How does an antibody hold a surface that is partly greasy sheet and partly small, polar loop residues? That is the problem posed by this site on a putative bacteriophage protein from Serratia. Nonpolar side chains on the strands can be buried, whereas the loops and amino-terminal tail present backbone groups that need hydrogen-bond partners once water is displaced.

The target: MSMSNIQLKLKRRCDFADMFVAGAFSKVVATKNDKGRWQLFGLSTAGNMAVFVEKARGDVREWSGLDYLAKFCANIGIEKWEVHARIK

The starting antibody Fv: VH: EVQLLESGGGLVQPGGSLRLSCAASGFTSDDATESWVRQAPGKGLEWVSTIGVDGASTYDAESVKGRFTISRDNSKNTLYLQMNSLRAEDTAVYYCAKFDVLKYLTGSYKEGIPWGQGTLVTVSS VL: QSALTQPRSVSGSPGQSVTISCTGTRSDIGGDNGLSWYQQHPGKAPKVIIYDVSERPSGVPDRFSGSKSGNTASLTISGLQAEDEADYYCSADDDGKMLFGGGTKVTVL

Co-folded model of the target and the binder:
């Protein structure tokens, strides 16, 4: 594993939820991209892989607000997640 | 900013043991992977070992597997490398590096990957 | 022998551009893995100047640029300056193993 290398994976809602239920993530994190829109990822327990929630077309899914993201998390059973705002 | 300081290097005979330490200061993130990289005199960089953010998943270069053990103590912000069965070819400057995975993924990482200044290990009769 | 192939040396005059190649395989540079470049001045620790193929950390001048195509990555230094004289290493992941190139010495004439 490179010191600046991490595997990035995209998973649609159902696969992402299955990974969460299986205990694959040490944490679930909401982060803001360069466009000011939210993205959600799970960080693997070793920290060598991050799994982003995918749109149906292979792009990273975005939310315009945290209230929408909170509904997504609640619908798949994620009760605890972190928010890391990008401040650049 | 994160500052890393290696220690524990020195002169040792073949077959001997040393334990290297890498003390981190300035930041306390547990969401970092940490690595040892070495450089033999006049040679290039060679990866040695990496420990995952869980403090339990370890990855070793084939050349050191079974002889070196990476570990860390989060309460002391210190990374270790236990080196056993040392050989002449282990002679090198040993660097530690800390990769804050969460800061990288969230776009907060501006300082690059901090590296220590290195500690010299000489394995010689 | 390093798993990633770099030229042993490149040189240029101040103000010129130099390009350092780094060639690997489909399983490392040719994959979706990250790729980094390190600069090392004599007697100093290495410093990352490019990560994730083309990203520069804060403080790295924009005359340093990175790219890759197929199994070959490239570091380009435009507007070459005396302080750019150093050794440069590429690094990539191959199935959890960290690979380094053999290093390229950049000489400023």
């Amino acid at each position: 594993m490179s010191m600046s290398n991490i595997q990035l994976k995209l998973k649609r809602r159902c696969d992402f939820a299955d990974m969460f239920v299986a205990g694959a993530f040490s944490k679930v994190v909401a982060t803001k991209n360069d466009k000011g829109r939210w993205q959600l990822f799970g960080l693997s327990t070793a920290g060598n892989m991050a799994v982003f929630v995918e749109k149906a077309r292979g792009d990273v899914r975005e939310w315009s607000g945290l209230d929408y993201l909170a509904k997504f998390c609640a619908n798949i059973g994620i009760e605890k997640w972190e928010v890391h705002a990008r401040i650049k | 900013e994160v500052q890393l300081l290696e220690s524990g290097g020195g002169l040792v005979q073949p077959g001997g043991s040393l334990r290297l330490s890498c003390a981190a200061s300035g930041f306390t993130s547990d969401d970092a992977t940490e690595s040892w990289v070495r450089q033999a005199p006049g040679k290039g960089l060679e990866w040695v070992s990496t420990i995952g953010v869980d403090g339990a998943s370890t990855y070793d270069a084939e050349s050191v597997k079974g002889r070196f053990t990476i570990s860390r103590d989060n309460s002391k912000n210190t990374l270790y490398l236990q080196m056993n069965s040392l050989r002449a070819e282990d002679t090198a400057v040993y660097y530690c590096a800390k990769f804050d995975v969460l800061k990288y993924l969230t776009g907060s990482y501006k300082e690059g990957i901090p590296w220590g200044q290195g500690t010299l290990v000489t394995v010689s009769s | 022998q390093s798993a990633l192939t770099q030229p042993r040396s490149v040189s240029g005059s101040p103000g010129q551009s130099v390009t350092i190649s780094c060639t690997g395989t489909r399983s490392d540079i040719g994959g979706d893995n990250g790729l980094s470049w390190y600069q090392q001045h004599p007697g100093k620790a290495p410093k990352v100047i490019i990560y994730d193929v083309s990203e520069r950390p804060s403080g790295v001048p924009d005359r340093f640029s990175g790219s890759k195509s197929g199994n070959t990555a490239s570091l380009t230094i435009s507007g070459l300056q005396a302080e750019d004289e150093a050794d440069y290493y590429c690094s990539a992941d191959d199935d959890g193993k960290m690979l380094f190139g053999g290093g390229t010495k950049v000489t400023v004439l």

Every structure here is computed, and every verdict on binding comes from a predicted interface rather than a measurement. Numbering is sequential along each chain. Antibody residues are marked heavy or light, and all others belong to the target. Each step edits the reference, the best design so far, beginning with the starting Fv.

What happens with heavy Val53Ile/Ser57Lys/Leu105Val and light Asp93Lys?

Result: The variant is predicted to bind much worse, and it has no reliable pose. In the reference, heavy Leu105 in CDR-H3 lies against Ile6, Phe41 and Ala50, which a shorter valine may struggle to reach. Light Asp93 hydrogen-bonds to the Met1 backbone, a role lysine may not fill. No single edit can be blamed.

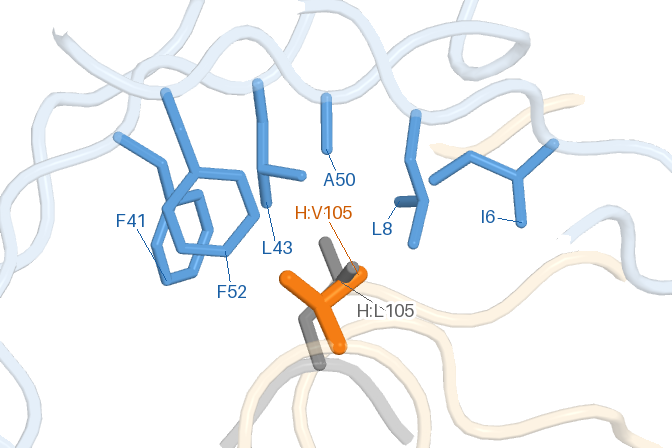
Heavy Leu105Val near Ile6, Phe41 and Ala50, with the old side chain gray, the new one orange and target residues blue. In every panel, a dashed line is a polar contact in that particular model; the discussion ignores those that don't recur across predictions.

How does heavy Thr33Ser/Val53Tyr/Phe99Leu/Leu102His fare?

Result: The calculation strongly disfavors it and finds no dependable binding mode. In the reference, heavy Leu102 covers Val29, Phe41 and His84, a largely nonpolar patch that may suit histidine poorly. Heavy Phe99 rests on Met3 and Ser4, and a tyrosine replacing heavy Val53 could crowd Ala46 and Gly47.

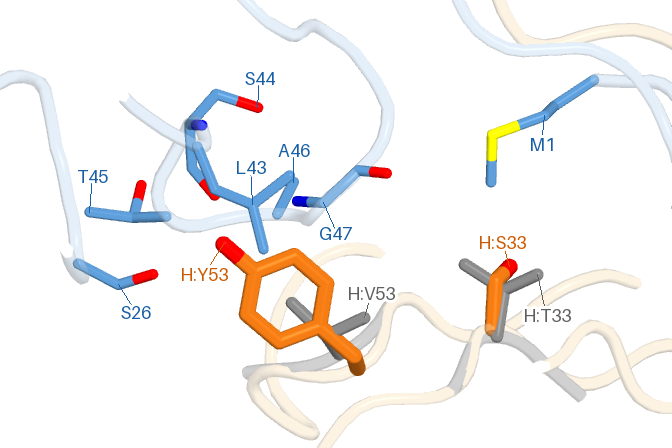
Heavy Val53Tyr/Thr33Ser near Leu43, Ala46 and Gly47, with the variant superposed on the reference pose.

What about heavy Asp54Glu/Phe99Asn with light Gly34His/Tyr51Trp?

Result: A much weaker binder is expected, with no trustworthy pose to inspect. Asparagine removes the heavy Phe99 ring that meets Met3. The other edits enlarge residues beside the target: heavy Asp54 touches Thr45, light Gly34 bonds to Asn5 through its backbone, and light Tyr51 grazes Ser4. Lost packing and crowding are both plausible.

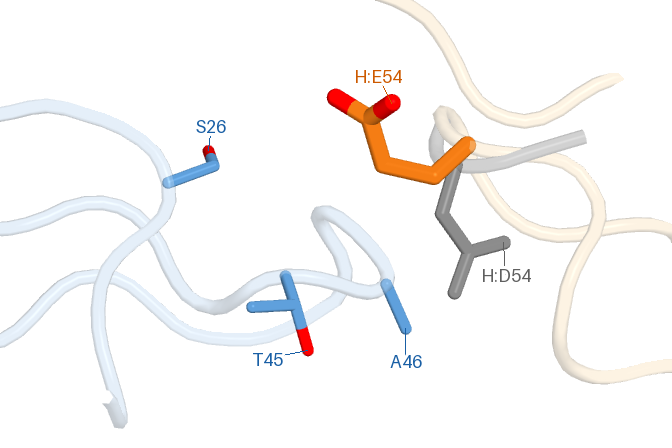
Heavy Asp54Glu near Ser26, Thr45 and Ala46, with the variant superposed on the reference pose.

What does heavy Phe99Leu/Leu105Met/Gly107Lys do within CDR-H3?

Result: It is predicted to be highly deleterious. The pose is too uncertain to read, but the first two edits reshape side chains that pack against Met3 and Phe41, respectively. Heavy Gly107 brushes Arg86, so lysine could add charge repulsion while restricting the loop's backbone.

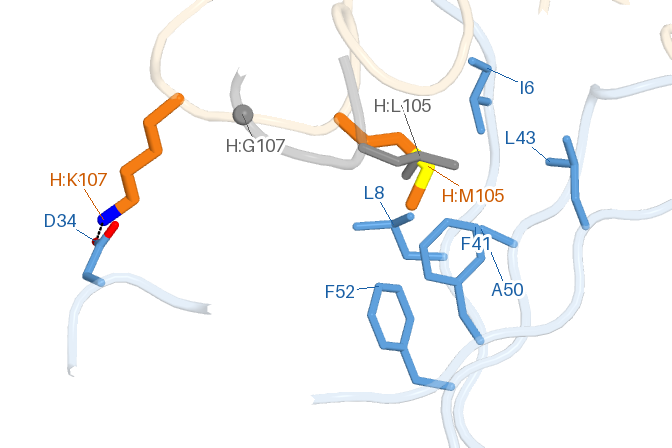
Heavy Leu105Met/Gly107Lys, with Ile6, Asp34, Phe41 and Ala50 among the target residues drawn.

What comes of heavy Ser57Thr with light Asp93Thr?

Result: This pair is predicted to bind better and becomes the reference. Heavy Ser57 in CDR-H2 only skims Ala46, whereas threonine, with its extra methyl group, packs against it. In CDR-L3, light Thr93 trades the bond to the Met1 backbone for one to Asn5. Around Met3, heavy Ile113 gains contact as heavy Ser35 and Val37 lose it. Either edit could supply the gain.

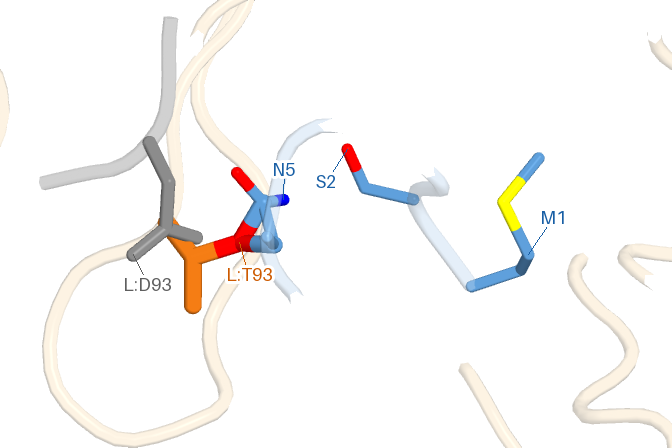
Light Asp93Thr beside Met1, Ser2 and Asn5.

How does the new reference take heavy Thr33Ile/Val53Ile with light Asp32Ser?

Result: The calculation favors the edits, and all are carried forward. Heavy Ile53 keeps the backbone hydrogen bond to Ala46 and now reaches Leu43, while heavy Ile33 in CDR-H1 extends its contact from Gly47 to Asn48. Light position 32 has no lasting contact either way. Added nonpolar packing probably outweighs the loss of light-chain hydrogen bonds to Ser4 and Gln7.

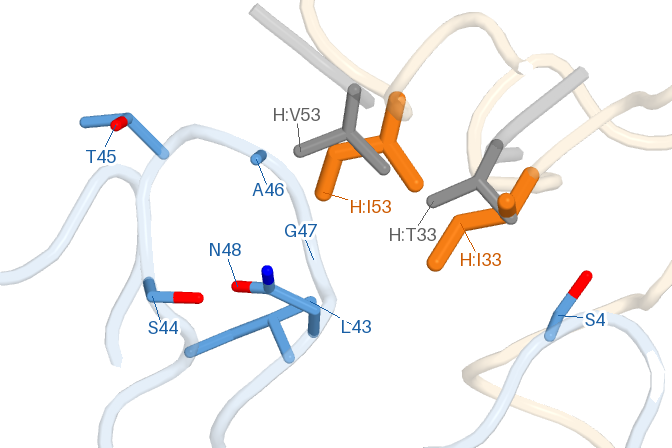
Heavy Val53Ile/Thr33Ile beside Leu43, Ala46, Gly47 and Asn48.

And heavy Thr57Ser/Ile113Asp with light Asp28Glu/Thr93Asn?

Result: The combination is predicted to be neutral, so the reference stays. Heavy Ser57 now packs on Ala46 as threonine does, suggesting that the methyl is dispensable here. Heavy position 113 moves from Met1 to Met3, light Asn93 settles against Ser4 and Asn5, and light position 28 stays clear of the target.

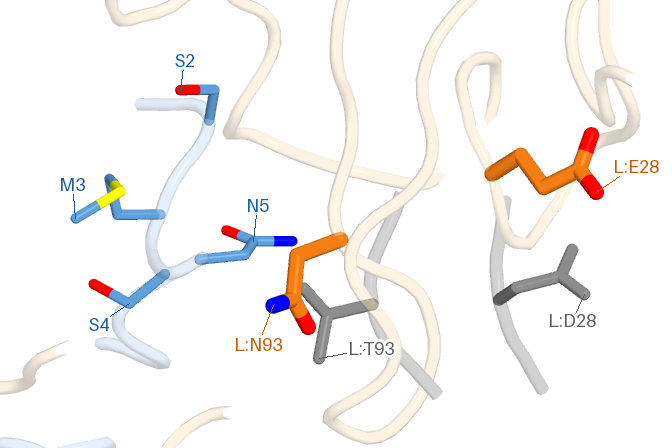
Light Thr93Asn/Asp28Glu, shown with Ser2, Met3, Ser4 and Asn5.

Where does heavy Asp54Phe/Val101His/Ile113Lys with light Thr93Asp lead?

Result: This design is expected to be a far weaker binder, and its pose is different. Heavy Phe54 leaves Thr45 for Asp18, Met19 and Ala22, and heavy His101 leaves Leu43 for Arg12, which also forms a salt bridge with light Asp93. Heavy Lys113 has no stable partner. The new contacts apparently do not make up for the abandoned ones.

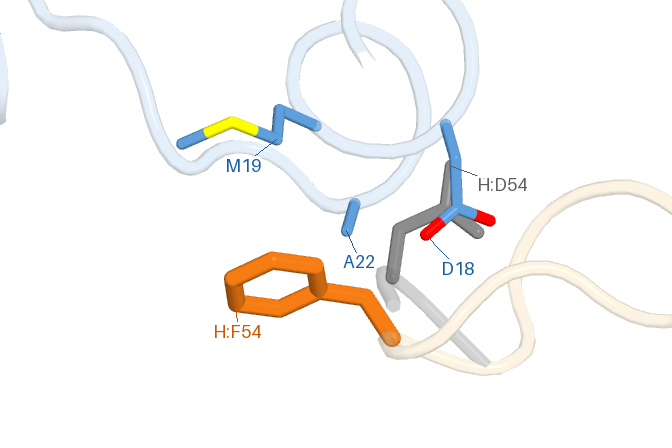
Heavy Asp54Phe beside Asp18, Met19 and Ala22, with the reference antibody superposed on the variant's pose.

What follows from heavy Asp31Asn/Gly112Tyr with light Asp94Thr/Gly96Phe?

Result: The set is predicted to be beneficial and becomes the reference. Light Gly96 has no consistent contact, but phenylalanine there lays a ring against Ala46 and Asn48. Heavy Asn31 exchanges a salt bridge with Lys27 for a hydrogen bond, and heavy Asp54 gains Ala46, though heavy Ile33 loosens from Asn48. Heavy Tyr112 and light Thr94 have no steady target contact. The phenylalanine is a likely contributor, but it is not tested alone.

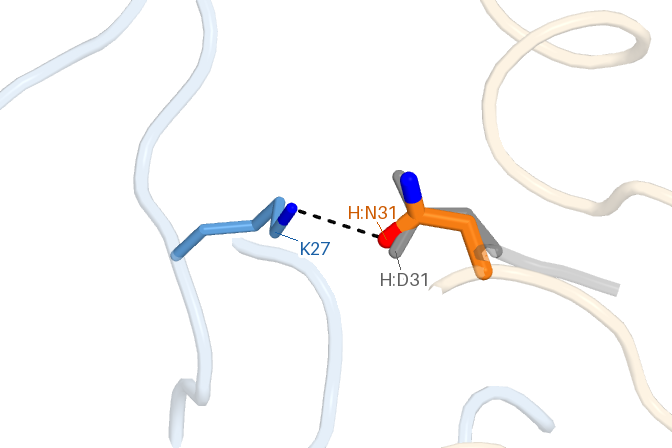
Heavy Asp31Asn beside Lys27.

What is the effect of heavy Gly52Ala/Leu102Phe/Thr106Gln?

Result: The variant is predicted to bind far worse. Heavy Phe102 picks up Leu43 but loses Phe41, and heavy Gln106 hydrogen-bonds to Thr31 in place of threonine's packing on Thr31, Phe41 and His84. Heavy Ala52 presses on Ala46, while the backbone bonds from heavy Ile53 and Asp54 to Ala46 and Thr45 disappear. Larger side chains seem to spoil the fit on both sheet and loop.

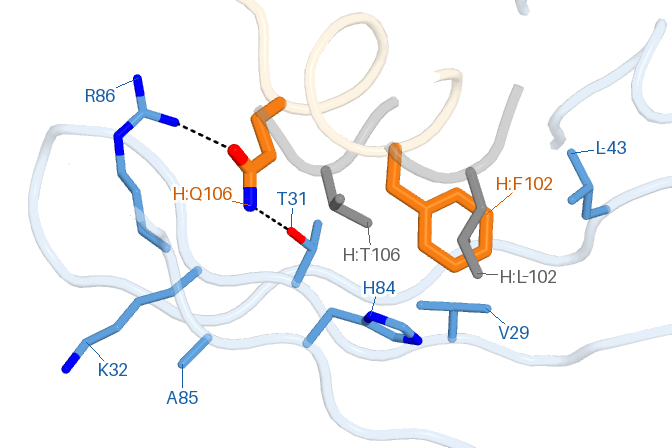
Heavy Leu102Phe/Thr106Gln near Val29, Thr31, Leu43 and His84.

How is heavy Ile53Glu/Leu105Phe/Ser108Tyr received?

Result: It is strongly disfavored by the calculation, which settles on no credible pose. Glutamate would put a charge where heavy Ile53 meets nonpolar Leu43. The aromatic rings may be too bulky where heavy Leu105 fits against Phe41 and Ala50 and heavy Ser108 grazes Ala85.

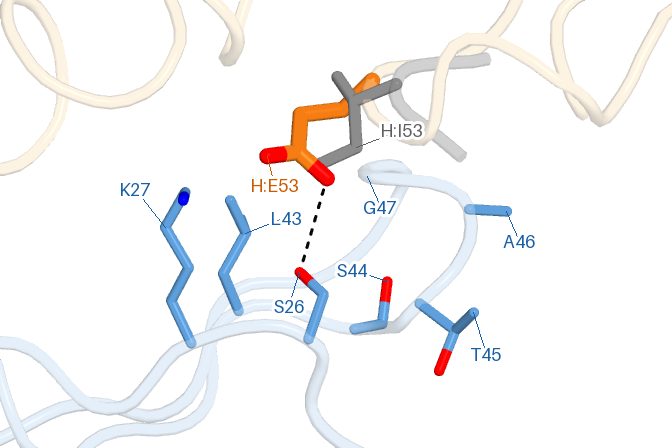
Heavy Ile53Glu near Leu43, Ala46 and Gly47.

What happens in CDR-H3 with heavy Tyr104Asp/Tyr112Trp?

Result: A weaker binder is expected. Neither tyrosine holds a steady target contact in the reference, and their replacements only brush the stretch from Met3 to Ile6. The contacts do not explain the decline, though the tyrosines may help shape the loop.

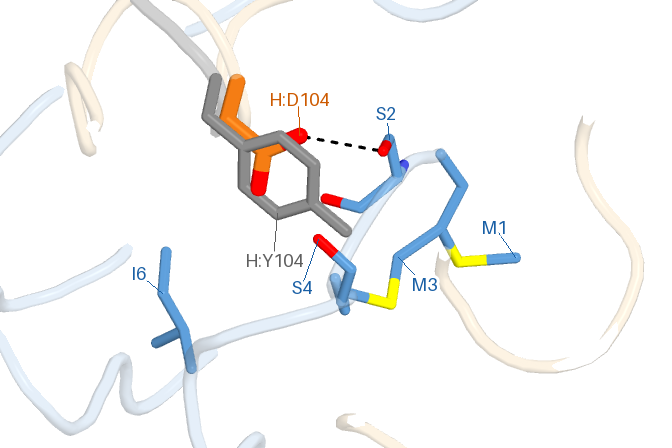
Heavy Tyr104Asp near Met3, Ser4 and Ile6.

What about heavy Ile33Asn with light Asp52Met?

Result: The pair is predicted to be deleterious. Heavy Asn33 turns glancing contacts into a hydrogen bond with the Gly47 backbone, and light Met52 in CDR-L2 newly reaches Ile6. However, the pose shifts: heavy Asp54 loses its backbone bond to Thr45, and both it and light Phe96 come away from Ala46. That loosened grip may cost more than the new contacts bring.

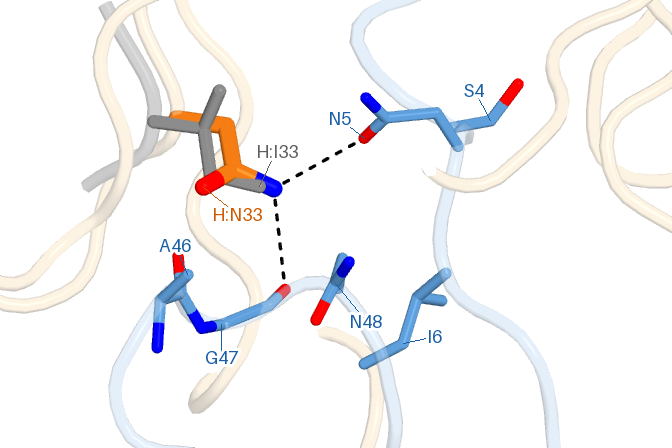
Heavy Ile33Asn near Ile6, Ala46, Gly47 and Asn48.

How does heavy Asn31Phe with light Ser36Gly turn out?

Result: The calculation disfavors it by a wide margin. Heavy Phe31 gives up the hydrogen bond to Lys27 and spreads over Lys27, Val29, Leu43 and Glu82. Meanwhile heavy Leu102 and Thr106 both lose Phe41, suggesting that the ring disturbs CDR-H3's seat on the sheet. Light position 36 has no regular contact in either design, although glycine could act indirectly.

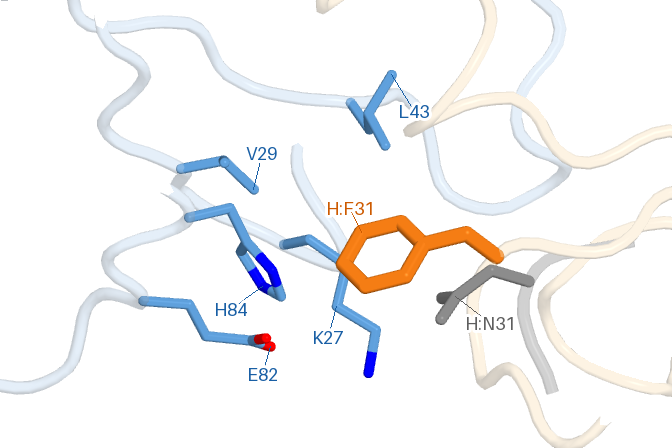
Heavy Asn31Phe beside Lys27, Val29, Leu43 and Glu82.

What comes of heavy Asp54Pro/Tyr112Lys with light Tyr51Met/Thr93Arg?

Result: These edits are predicted to be severely deleterious, and the pose cannot be trusted. Proline lacks an amide hydrogen and constrains the backbone, so it may disrupt the pairing of heavy Asp54 with Thr45. Arginine brings length and charge where light Thr93 skims Ser4 and Asn5. The two replaced tyrosines make no steady target contact.

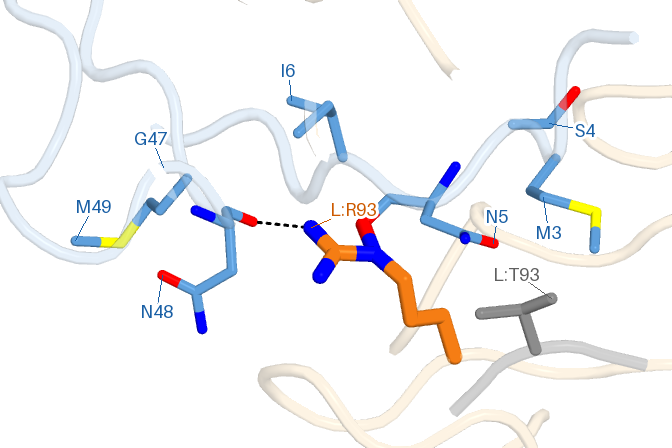
Light Thr93Arg near Ser4, Asn5 and Asn48.

What if heavy Ile53Val and light Thr93Asp restore two starting residues?

Result: The variant is predicted to bind worse. Heavy Val53 keeps the backbone bond to Ala46 and the packing on Ala46 and Gly47, but falls short of Leu43. Light position 93 grazes Ser4 and Asn5 either way. Losing Leu43 is the visible explanation, though the added charge may also matter.

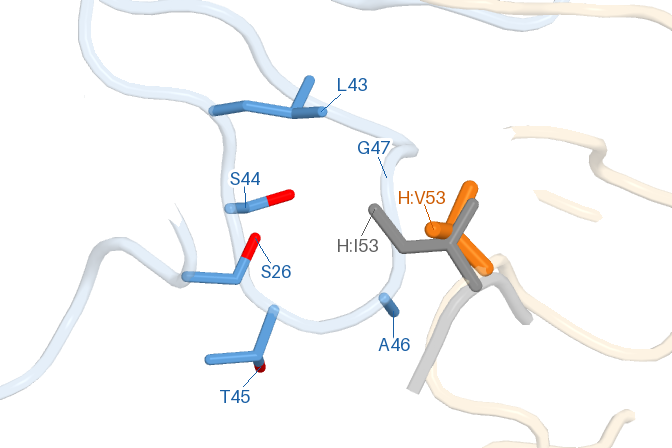
Heavy Ile53Val near Leu43, Ala46 and Gly47.

What does heavy Ile53Gly/Phe99Ala do?

Result: It is expected to give a much weaker binder. Heavy Gly53 retains the backbone bond to Ala46 but none of the packing on Leu43, Ala46 and Gly47. Heavy Ala99 touches Met3 instead of Ile6, where phenylalanine rests in the reference. The backbone bond apparently cannot compensate for removing two large nonpolar side chains.

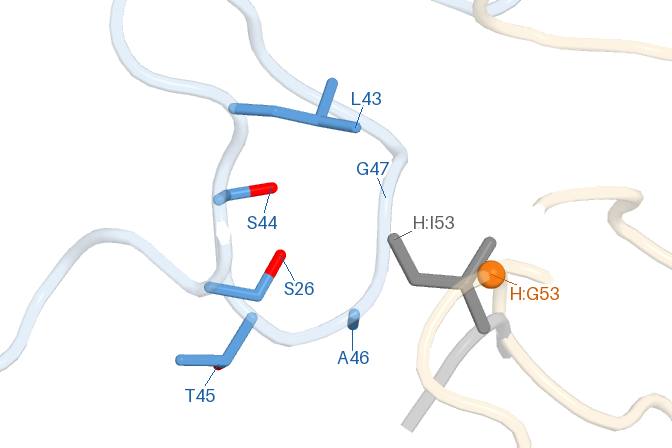
Heavy Ile53Gly near Leu43, Ala46 and Gly47.

The best design overall carries heavy Asp31Asn/Thr33Ile/Val53Ile/Ser57Thr/Gly112Tyr and light Asp32Ser/Asp93Thr/Asp94Thr/Gly96Phe. It is predicted to bind far better than the start, and its modelled interface is confident.

Its sequence: VH: EVQLLESGGGLVQPGGSLRLSCAASGFTSDNAIESWVRQAPGKGLEWVSTIGIDGATTYDAESVKGRFTISRDNSKNTLYLQMNSLRAEDTAVYYCAKFDVLKYLTGSYKEYIPWGQGTLVTVSS VL: QSALTQPRSVSGSPGQSVTISCTGTRSDIGGSNGLSWYQQHPGKAPKVIIYDVSERPSGVPDRFSGSKSGNTASLTISGLQAEDEADYYCSATTDFKMLFGGGTKVTVL

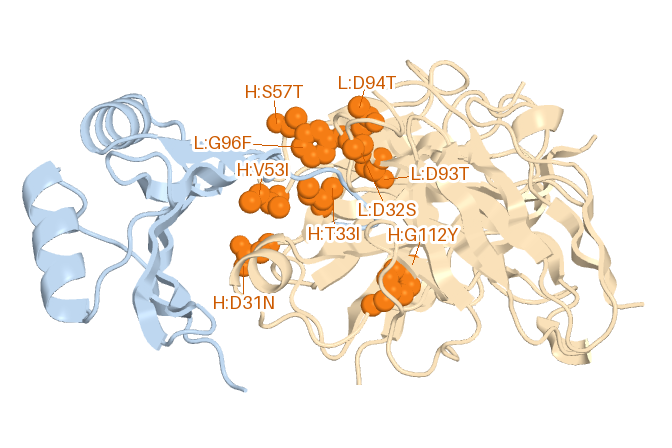
The whole final complex, with the target pale blue, the antibody pale orange and side chains that differ from the start as orange spheres.

So what does this target want from a binder? On the sheet, the predictions favor mostly nonpolar side chains of moderate size from CDR-H3: heavy Leu102 and Thr106 on Phe41 and His84, heavy Leu105 on Phe41 and Ala50, and heavy Val101 on Leu43 and Ile6. The ring of heavy Phe99 also covers Ile6.

At the loop from Thr45 to Asn48, they favor backbone hydrogen bonds from heavy positions 53 and 54, surrounded by close packing. That means isoleucine at heavy 53 to reach Leu43, threonine or serine at heavy 57, and phenylalanine at light 96. A small polar residue suits heavy 31 opposite Lys27, and an uncharged polar one suits light 93.

The calculations argue against added bulk at heavy 31, 52, 102, 105 and 106, against trimming heavy 53 or 99, and against new contacts gained at the expense of Phe41 or the loop's backbone bonds. Because every step combines edits, these preferences for individual positions remain inferences.